Side-chain substitutions in a nanobody against an AraC family regulator

The target was an AraC family transcriptional regulator from Bacteroidota, possibly just one domain of the protein. The site was mostly helical, with hydrophobic side chains lying among polar and charged ones. All structures and binding effects described here were predicted by computer, and none was measured in a laboratory.

Target sequence: MMVSDTTVQQAAKYILENLDRRGLSVHEVARAVYISERQFYRHLKKTTGMTPYLFIQKIRLQEAKHLADEKAVDSIEELARSVGYTRADHFVHLFSRKFGRHPQDILDS

Starting nanobody: QVQLQESGGGLVQAGGSLRLSCAASGSSVSKNDVTWYRQAPGKQREWVATMYSRGVALYASSVEGRFTLSRDNAKNTVYLQMNSLKPEDTAVYYCNLNKGRTNYWGQGTQVTVSS

Predicted structure:
Amino acid sequence: MMVSDTTVQQAAKYILENLDRRGLSVHEVARAVYISERQFYRHLKKTTGMTPYLFIQKIRLQEAKHLADEKAVDSIEELARSVGYTRADHFVHLFSRKFGRHPQDILDS
Amino acid sequence: QVQLQESGGGLVQAGGSLRLSCAASGSSVSKNDVTWYRQAPGKQREWVATMYSRGVALYASSVEGRFTLSRDNAKNTVYLQMNSLKPEDTAVYYCNLNKGRTNYWGQGTQVTVSS
């Protein structure tokens, strides 16, 4: 077993460093932290209550909030792309649901 | 040498607040990842929250919305503001600094939340 106390932190770090990359997948994240996909599912559910898919989504949206707060991008399309979403409407839906605010309102503030 | 000193733990009633501090020496909190973990008696140590060097904070689902990380680079310190505390938050809280492949750990600070 190669799962350790720091596996969640390291998985999140890998995701943050690769957010805009095509093909970022649960399998790839698990490989990056040197565990099987099955071990990753079990460990993440046990320690965070999340599936790996939802964990990746959480990280994408949290980074998007960070970029918007910093005014690091000029548009919603750029914001969505920066965190790995190809459809801005889908991104806006998820972001607004999580943060209770439209991302354009944060960019304009 | 990297050293971490946690402080701010104690006994608090449910619904109360505490602020934990992790003061680092020998390495910068702004250039490394700083993580809080906690361990309750008889349980495995669990991830609580990480302040990544780039300034993004991530939280475990069980604490999101109640706990907030912040960082004071001038004091080389990471803070964990813990609000709306529950008896389930009772644990020893450990600070971890990840520098490259090396993890440095503090000695821990006890948080006890009474009902």

Residues are numbered sequentially along each chain, without an antibody numbering scheme. The binder's CDR2 lay across the target's Gln9, Ala12, Lys13, Leu16, Ile59 and Gln62, while its framework met the target's Asp5, Thr6, Val8 and Thr48. Each mutant was built on and compared with the current lead, the best design up to that point, beginning with the starting nanobody.

Mutant 1. With Asp33 changed to Asn, predicted binding deteriorated relative to the current lead. In the binder's CDR1, Asp33 had formed a hydrogen bond to the target's Gln9 and a salt bridge with its Lys13, whereas Asn only grazed both. The two side chains are nearly the same size, so the missing negative charge was the likely cause.

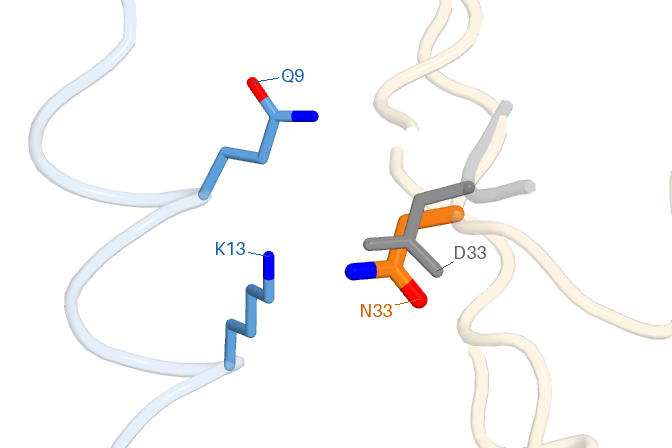
Asp33 to Asn beside the target's Gln9 and Lys13, with the old side chain in gray, the new one in orange and target residues in blue. In every panel, a dashed line is a polar contact in that particular model; a bond that most other predictions lack is treated as absent in the text.

Mutant 2. For the binder carrying Tyr52 to Asn and Tyr59 to Ser, both in CDR2, modelled association was strongly disfavored. Tyr52 had rested against the target's Gln9, Ala12, Lys13 and Leu16 and hydrogen-bonded to the Gln9 backbone, while the backbone of Tyr59 had bonded to the target's Lys58. The mutant could not be placed reliably. Losing the broad ring at 52 was a plausible cause, although the substitutions were not separated.

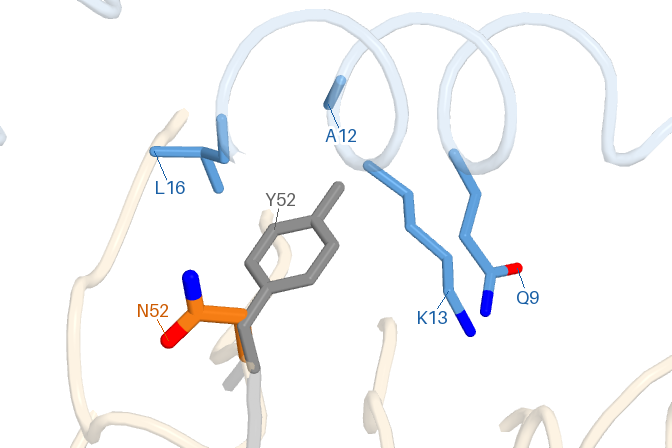
Tyr52 to Asn with the target's Gln9, Ala12, Lys13 and Leu16.

Mutant 3. For Thr50 to Ile with Tyr59 to Asn, predicted affinity was compromised. In CDR2, Ile50 leaned on the target's Gln9 as Thr had, but Asn59 made no lasting contact. The binder's Asp33 also lost its hydrogen bond to Gln9, and its Tyr37 left the target's Asp5 and Thr6. Either substitution might have shifted the fit.

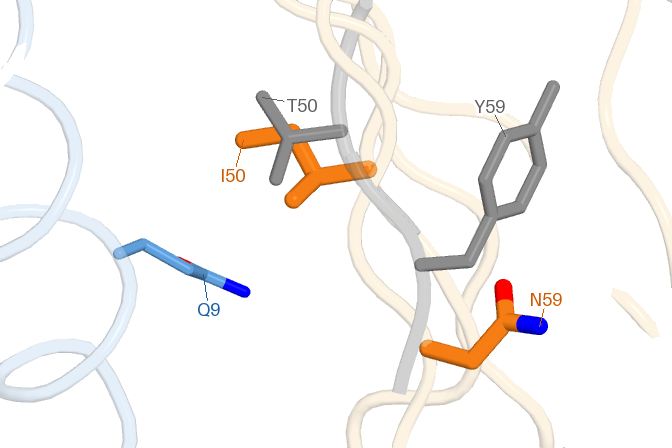
Thr50 to Ile with the target's Gln9.

Mutant 4. The variant with Ser30 to Ala and Tyr52 to Phe was set against the current lead, and its computed binding was superior. Position 30 in CDR1 had no stable target contact in either form. Phe52 gave up the hydrogen bond and packing with the target's Gln9 but stayed against Ala12, Lys13 and Leu16, a largely nonpolar surface suited to a ring. The hydroxyl thus seemed dispensable, though neither substitution could be credited alone. This mutant became the current lead.

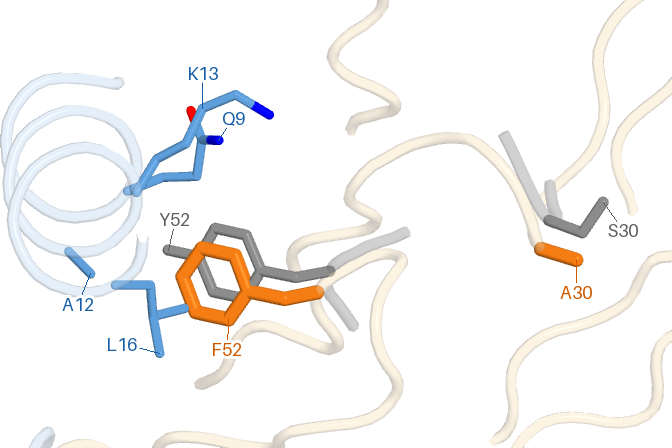
Tyr52 to Phe and Ser30 to Ala, shown with the target's Gln9, Ala12, Lys13 and Leu16.

Mutant 5. With Gly55 to Glu and Asn98 to Gln, predicted binding improved. Glu55 in CDR2 only skimmed the target's Gln62 and His66, and the longer Gln98 in CDR3 kept the hydrogen bond that Asn had been making to the target's Gln9. The binder's Thr50 and Phe52 regained contact with Gln9, but other contacts were lost, leaving no clear explanation. Both substitutions were carried forward in the current lead.

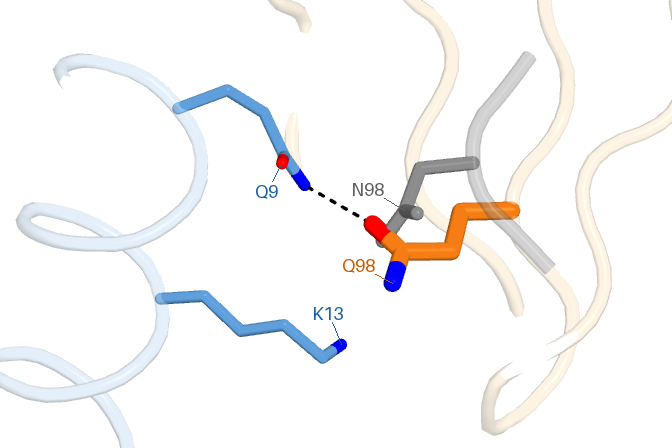
Asn98 to Gln with the target's Gln9 and Lys13.

Mutant 6. For the binder carrying Asp33 to Tyr and Glu55 to Thr, association was predicted to be heavily disfavored. Tyr33 lay against the target's Lys13 without the salt bridge, and the binder's Phe52 lost touch with Gln9 and Lys13. Thr55 gained a hydrogen bond to the target's His66. Together with mutant 1, this suggested that neutral packing was a poor replacement for the charge pair.

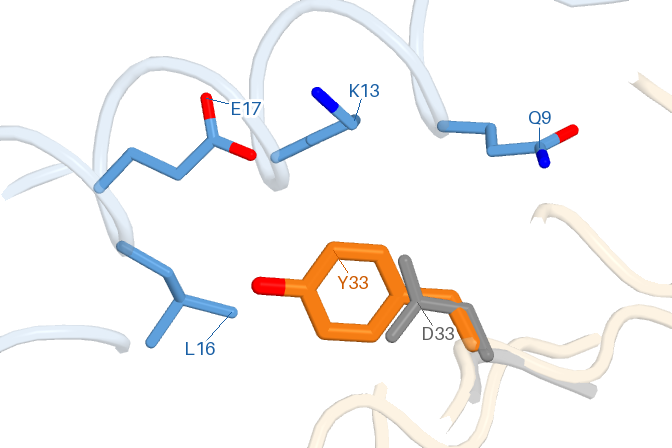
Asp33 to Tyr with the target's Gln9, Lys13, Leu16 and Glu17.

Mutant 7. For Phe52 to Ile, computed affinity was compromised. Ile still reached the target's Gln9, Lys13 and Leu16 but no longer covered Ala12. Hydrophobicity alone was apparently insufficient: a flat ring probably lay over the small alanine better than a shorter, branched side chain could.

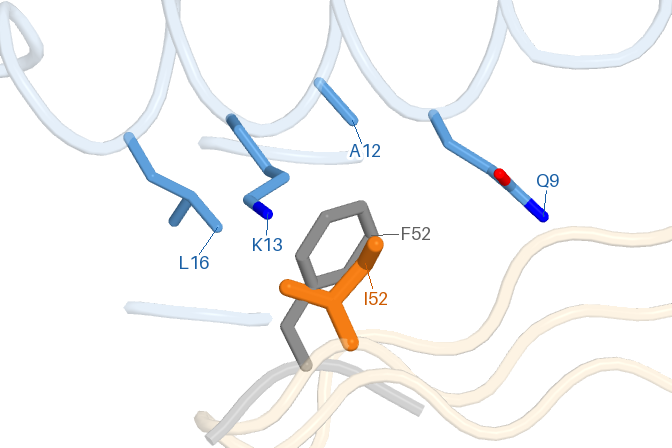
Phe52 to Ile with the target's Gln9, Ala12, Lys13 and Leu16.

Mutant 8. When the variant with Phe52 to Tyr and Leu58 to Ile was set against the current lead, its predicted binding was about the same. Tyr52 kept the ring's contacts and restored the hydrogen bond to the target's Gln9 backbone. In CDR2, Leu58 had touched the target's Phe55, Lys58 and Ile59, whereas Ile touched Val8, Ala12 and Phe55. Both substitutions appeared tolerable, but neither was kept.

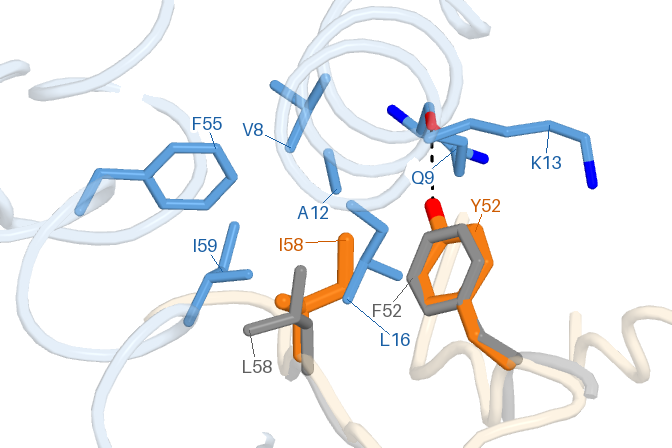
Phe52 to Tyr and Leu58 to Ile with the target's Val8, Gln9, Ala12, Lys13, Leu16, Phe55 and Ile59.

Mutant 9. With Arg54 to Gly and Leu58 to Phe, modelled binding deteriorated sharply. Arg54 in CDR2 had made a salt bridge with the target's Glu63 and a backbone hydrogen bond to its His66. No dependable binding geometry emerged for the mutant. Glycine might have loosened the loop, or Phe might have crowded the space beside the target's Phe55 and Ile59.

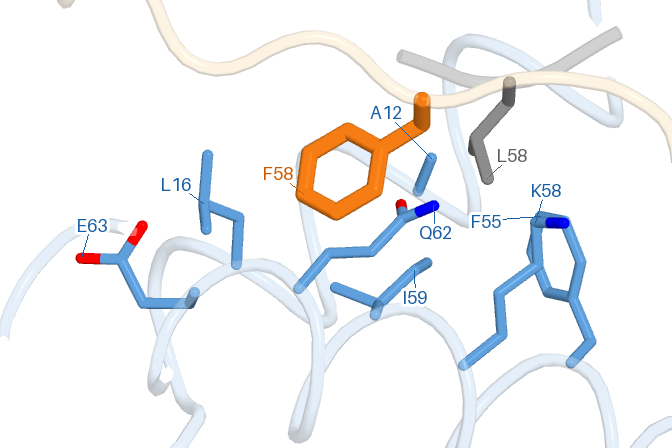
Leu58 to Phe among target residues including Phe55, Lys58, Ile59 and Gln62.

Mutant 10. For the binder carrying Arg54 to Lys, predicted association was on par with the current lead. Lys retained the positive charge but only brushed the target's Leu16, Glu63 and His66. The salt bridge with Glu63 therefore seemed nonessential, at least with a cation still nearby. Arg54 stayed.

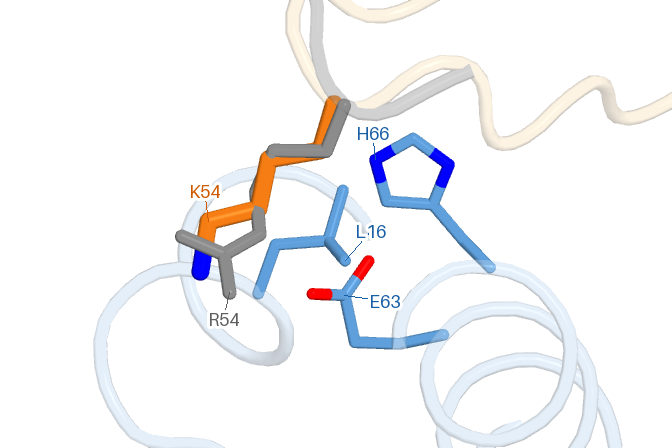
Arg54 to Lys with the target's Leu16, Glu63 and His66.

Mutant 11. For Thr50 to His with Leu58 to Trp, predicted affinity was severely compromised. The binder's position in the complex became uncertain, so new contacts could not be read. Rings had replaced compact side chains facing the target's Gln9 and its Phe55 and Ile59, and crowding at either place could have kept CDR2 from seating.

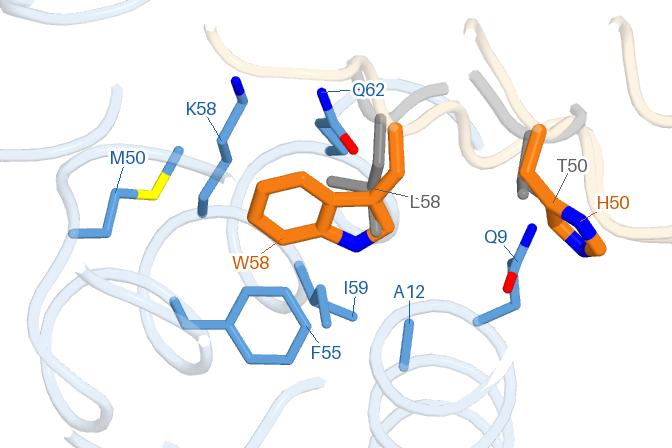
Leu58 to Trp and Thr50 to His among target residues including Gln9, Ala12, Phe55 and Ile59.

Mutant 12. The variant with Asp33 to Trp and Asn103 to Glu proved far inferior to the current lead in computed binding. Trp33 pressed against the target's Gln9 and Lys13, but the salt bridge was gone, as was the contact between the binder's Phe52 and Lys13. Position 103 in CDR3 went from no stable contact to a glancing one with the target's Thr6. Loss of the acid at 33 was again the likelier cause.

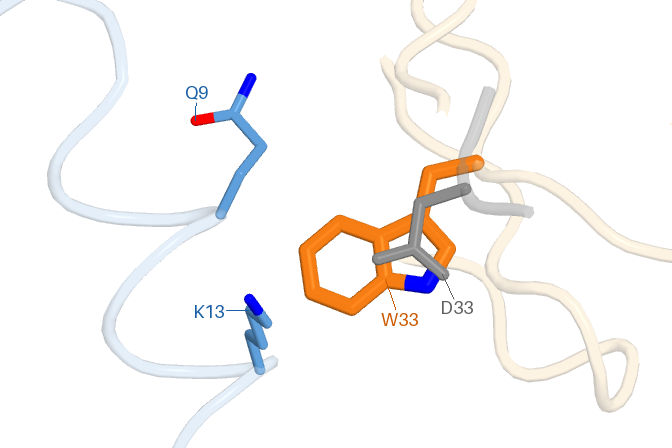
Asp33 to Trp with the target's Gln9 and Lys13.

Mutant 13. With Thr50 to Tyr and Leu58 to Tyr, predicted binding fell steeply. No trustworthy arrangement replaced the contacts of Thr50 with the target's Gln9 and of Leu58 with its Phe55, Lys58 and Ile59. As in mutant 11, excess bulk was a reasonable inference, without showing which position was responsible.

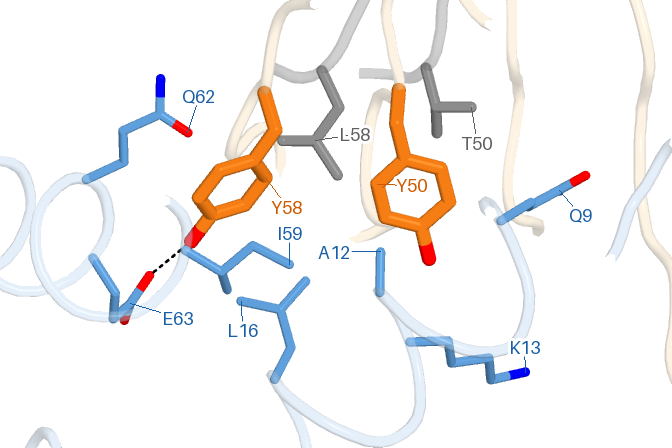
Leu58 to Tyr and Thr50 to Tyr among target residues including Gln9, Ala12, Ile59 and Gln62.

Mutant 14. For the binder carrying Asp33 to Lys and Phe52 to Leu, modelled association was strongly disfavored. The complex could not be predicted with confidence. Lys33 would bring a like charge toward the target's Lys13, and Leu52 lacked the ring that had covered Ala12. Both could have contributed, given mutants 1 and 7.

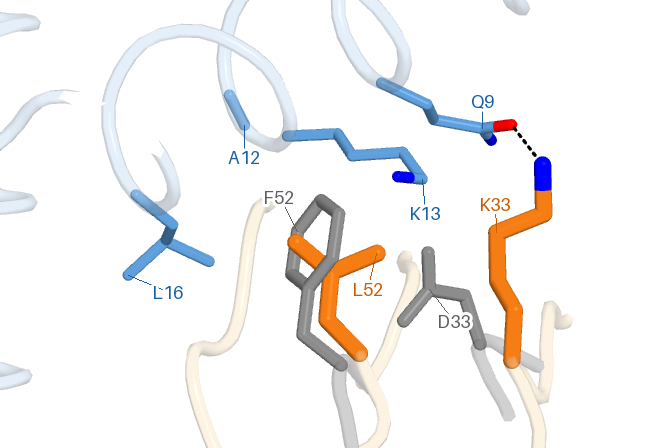
Phe52 to Leu and Asp33 to Lys with the target's Gln9, Ala12, Lys13 and Leu16.

Mutant 15. For Thr35 to Arg with Leu58 to Phe, computed affinity was badly compromised. Thr35 in CDR1 had lightly touched the target's Gln9, and Arg found no lasting partner. Phe58 kept contact with the target's Phe55 and Ile59 but not its Lys58. These modest changes did not explain so large a drop, although every mutant with an aromatic at 58 had fared poorly.

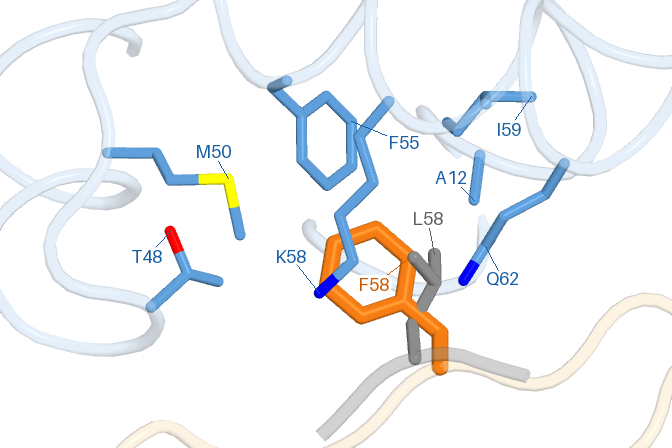
Leu58 to Phe among target residues including Phe55, Lys58, Ile59 and Gln62.

Mutant 16. The Leu58 to Ile variant was set against the current lead, and its predicted binding was indistinguishable. As in mutant 8, Ile kept the target's Phe55 and exchanged Lys58 and Ile59 for Val8 and Ala12. This hydrophobic patch seemed to accept either aliphatic shape, and Leu58 was retained. The similar result in mutant 8 also implied that Tyr and Phe at 52 differed little in this background.

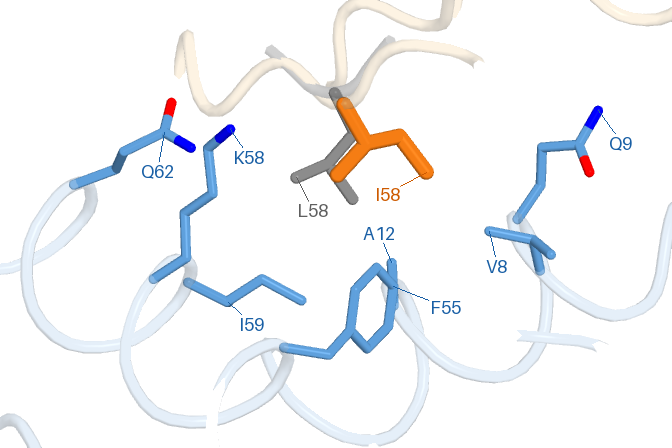
Leu58 to Ile among target residues including Val8, Ala12, Phe55 and Ile59.

Mutant 17. With Arg54 to Asn and Ala57 to Tyr, modelled binding deteriorated. Asn54 traded the salt bridge with the target's Glu63 for a hydrogen bond and kept the backbone bond to His66. In CDR2, Ala57 had bonded through its backbone to the target's Gln62, which Tyr57 scarcely reached. Either the lost charge or the lost backbone bond could have mattered.

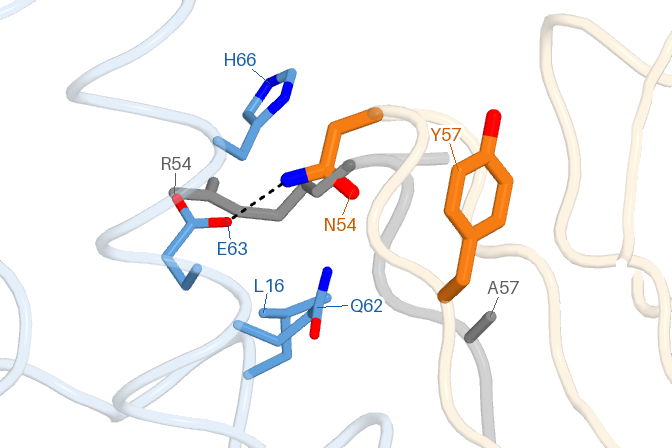
Arg54 to Asn and Ala57 to Tyr with the target's Leu16, Gln62, Glu63 and His66.

Mutant 18. For the binder carrying Ala57 to Leu, predicted association was favored over the current lead. Leu57 preserved the backbone hydrogen bond to the target's Gln62, and the binder's neighboring Val56 gained contact with the target's Ile59. The new side chain had no evident target partner, so it may have acted indirectly by settling CDR2. This mutant became the current lead.

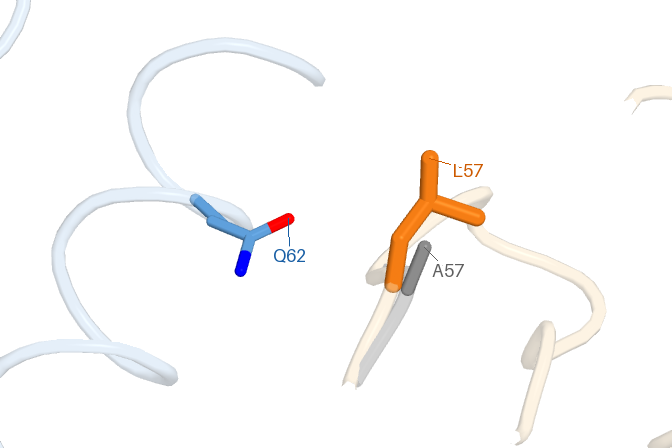
Ala57 to Leu with the target's Gln62.

The best design overall was mutant 18, which combined Ser30 to Ala, Tyr52 to Phe, Gly55 to Glu, Ala57 to Leu and Asn98 to Gln. It was predicted to bind far better than the starting nanobody, with a confidently modelled interface.

Final nanobody: QVQLQESGGGLVQAGGSLRLSCAASGSSVAKNDVTWYRQAPGKQREWVATMFSREVLLYASSVEGRFTLSRDNAKNTVYLQMNSLKPEDTAVYYCNLQKGRTNYWGQGTQVTVSS

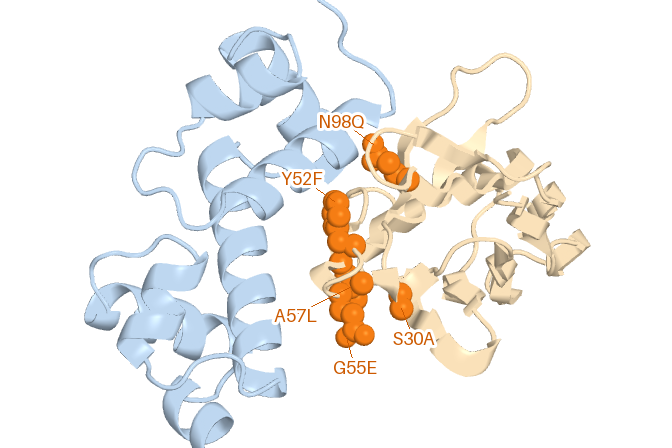
The whole final complex, with the target in pale blue, the binder in pale orange and side chains that differ from the start as orange spheres.

The predictions favored a binder with Asp at 33 facing the target's Lys13, an aromatic ring at 52 over the target's Ala12, Lys13 and Leu16, and Leu or Ile at 58 against the target's Phe55. They also favored Leu over Ala at 57, with its backbone bonded to the target's Gln62, and accepted either Arg or Lys at 54 near the target's Glu63. In the best design, the binder's Thr50 and Gln98 met the target's Gln9, and its Val56 nestled among Leu16, Ile59, Gln62 and Glu63. The framework residues Tyr37, Arg45, Trp47, Ser61 and Glu64 supplied further contacts but were never varied.

The changes to avoid, by these predictions, were removing the acid at 33 or the ring at 52. Aromatic bulk at 50 or 58, loss of the positive charge at 54 and small polar residues at 59 also fared poorly, though that evidence came only from paired substitutions.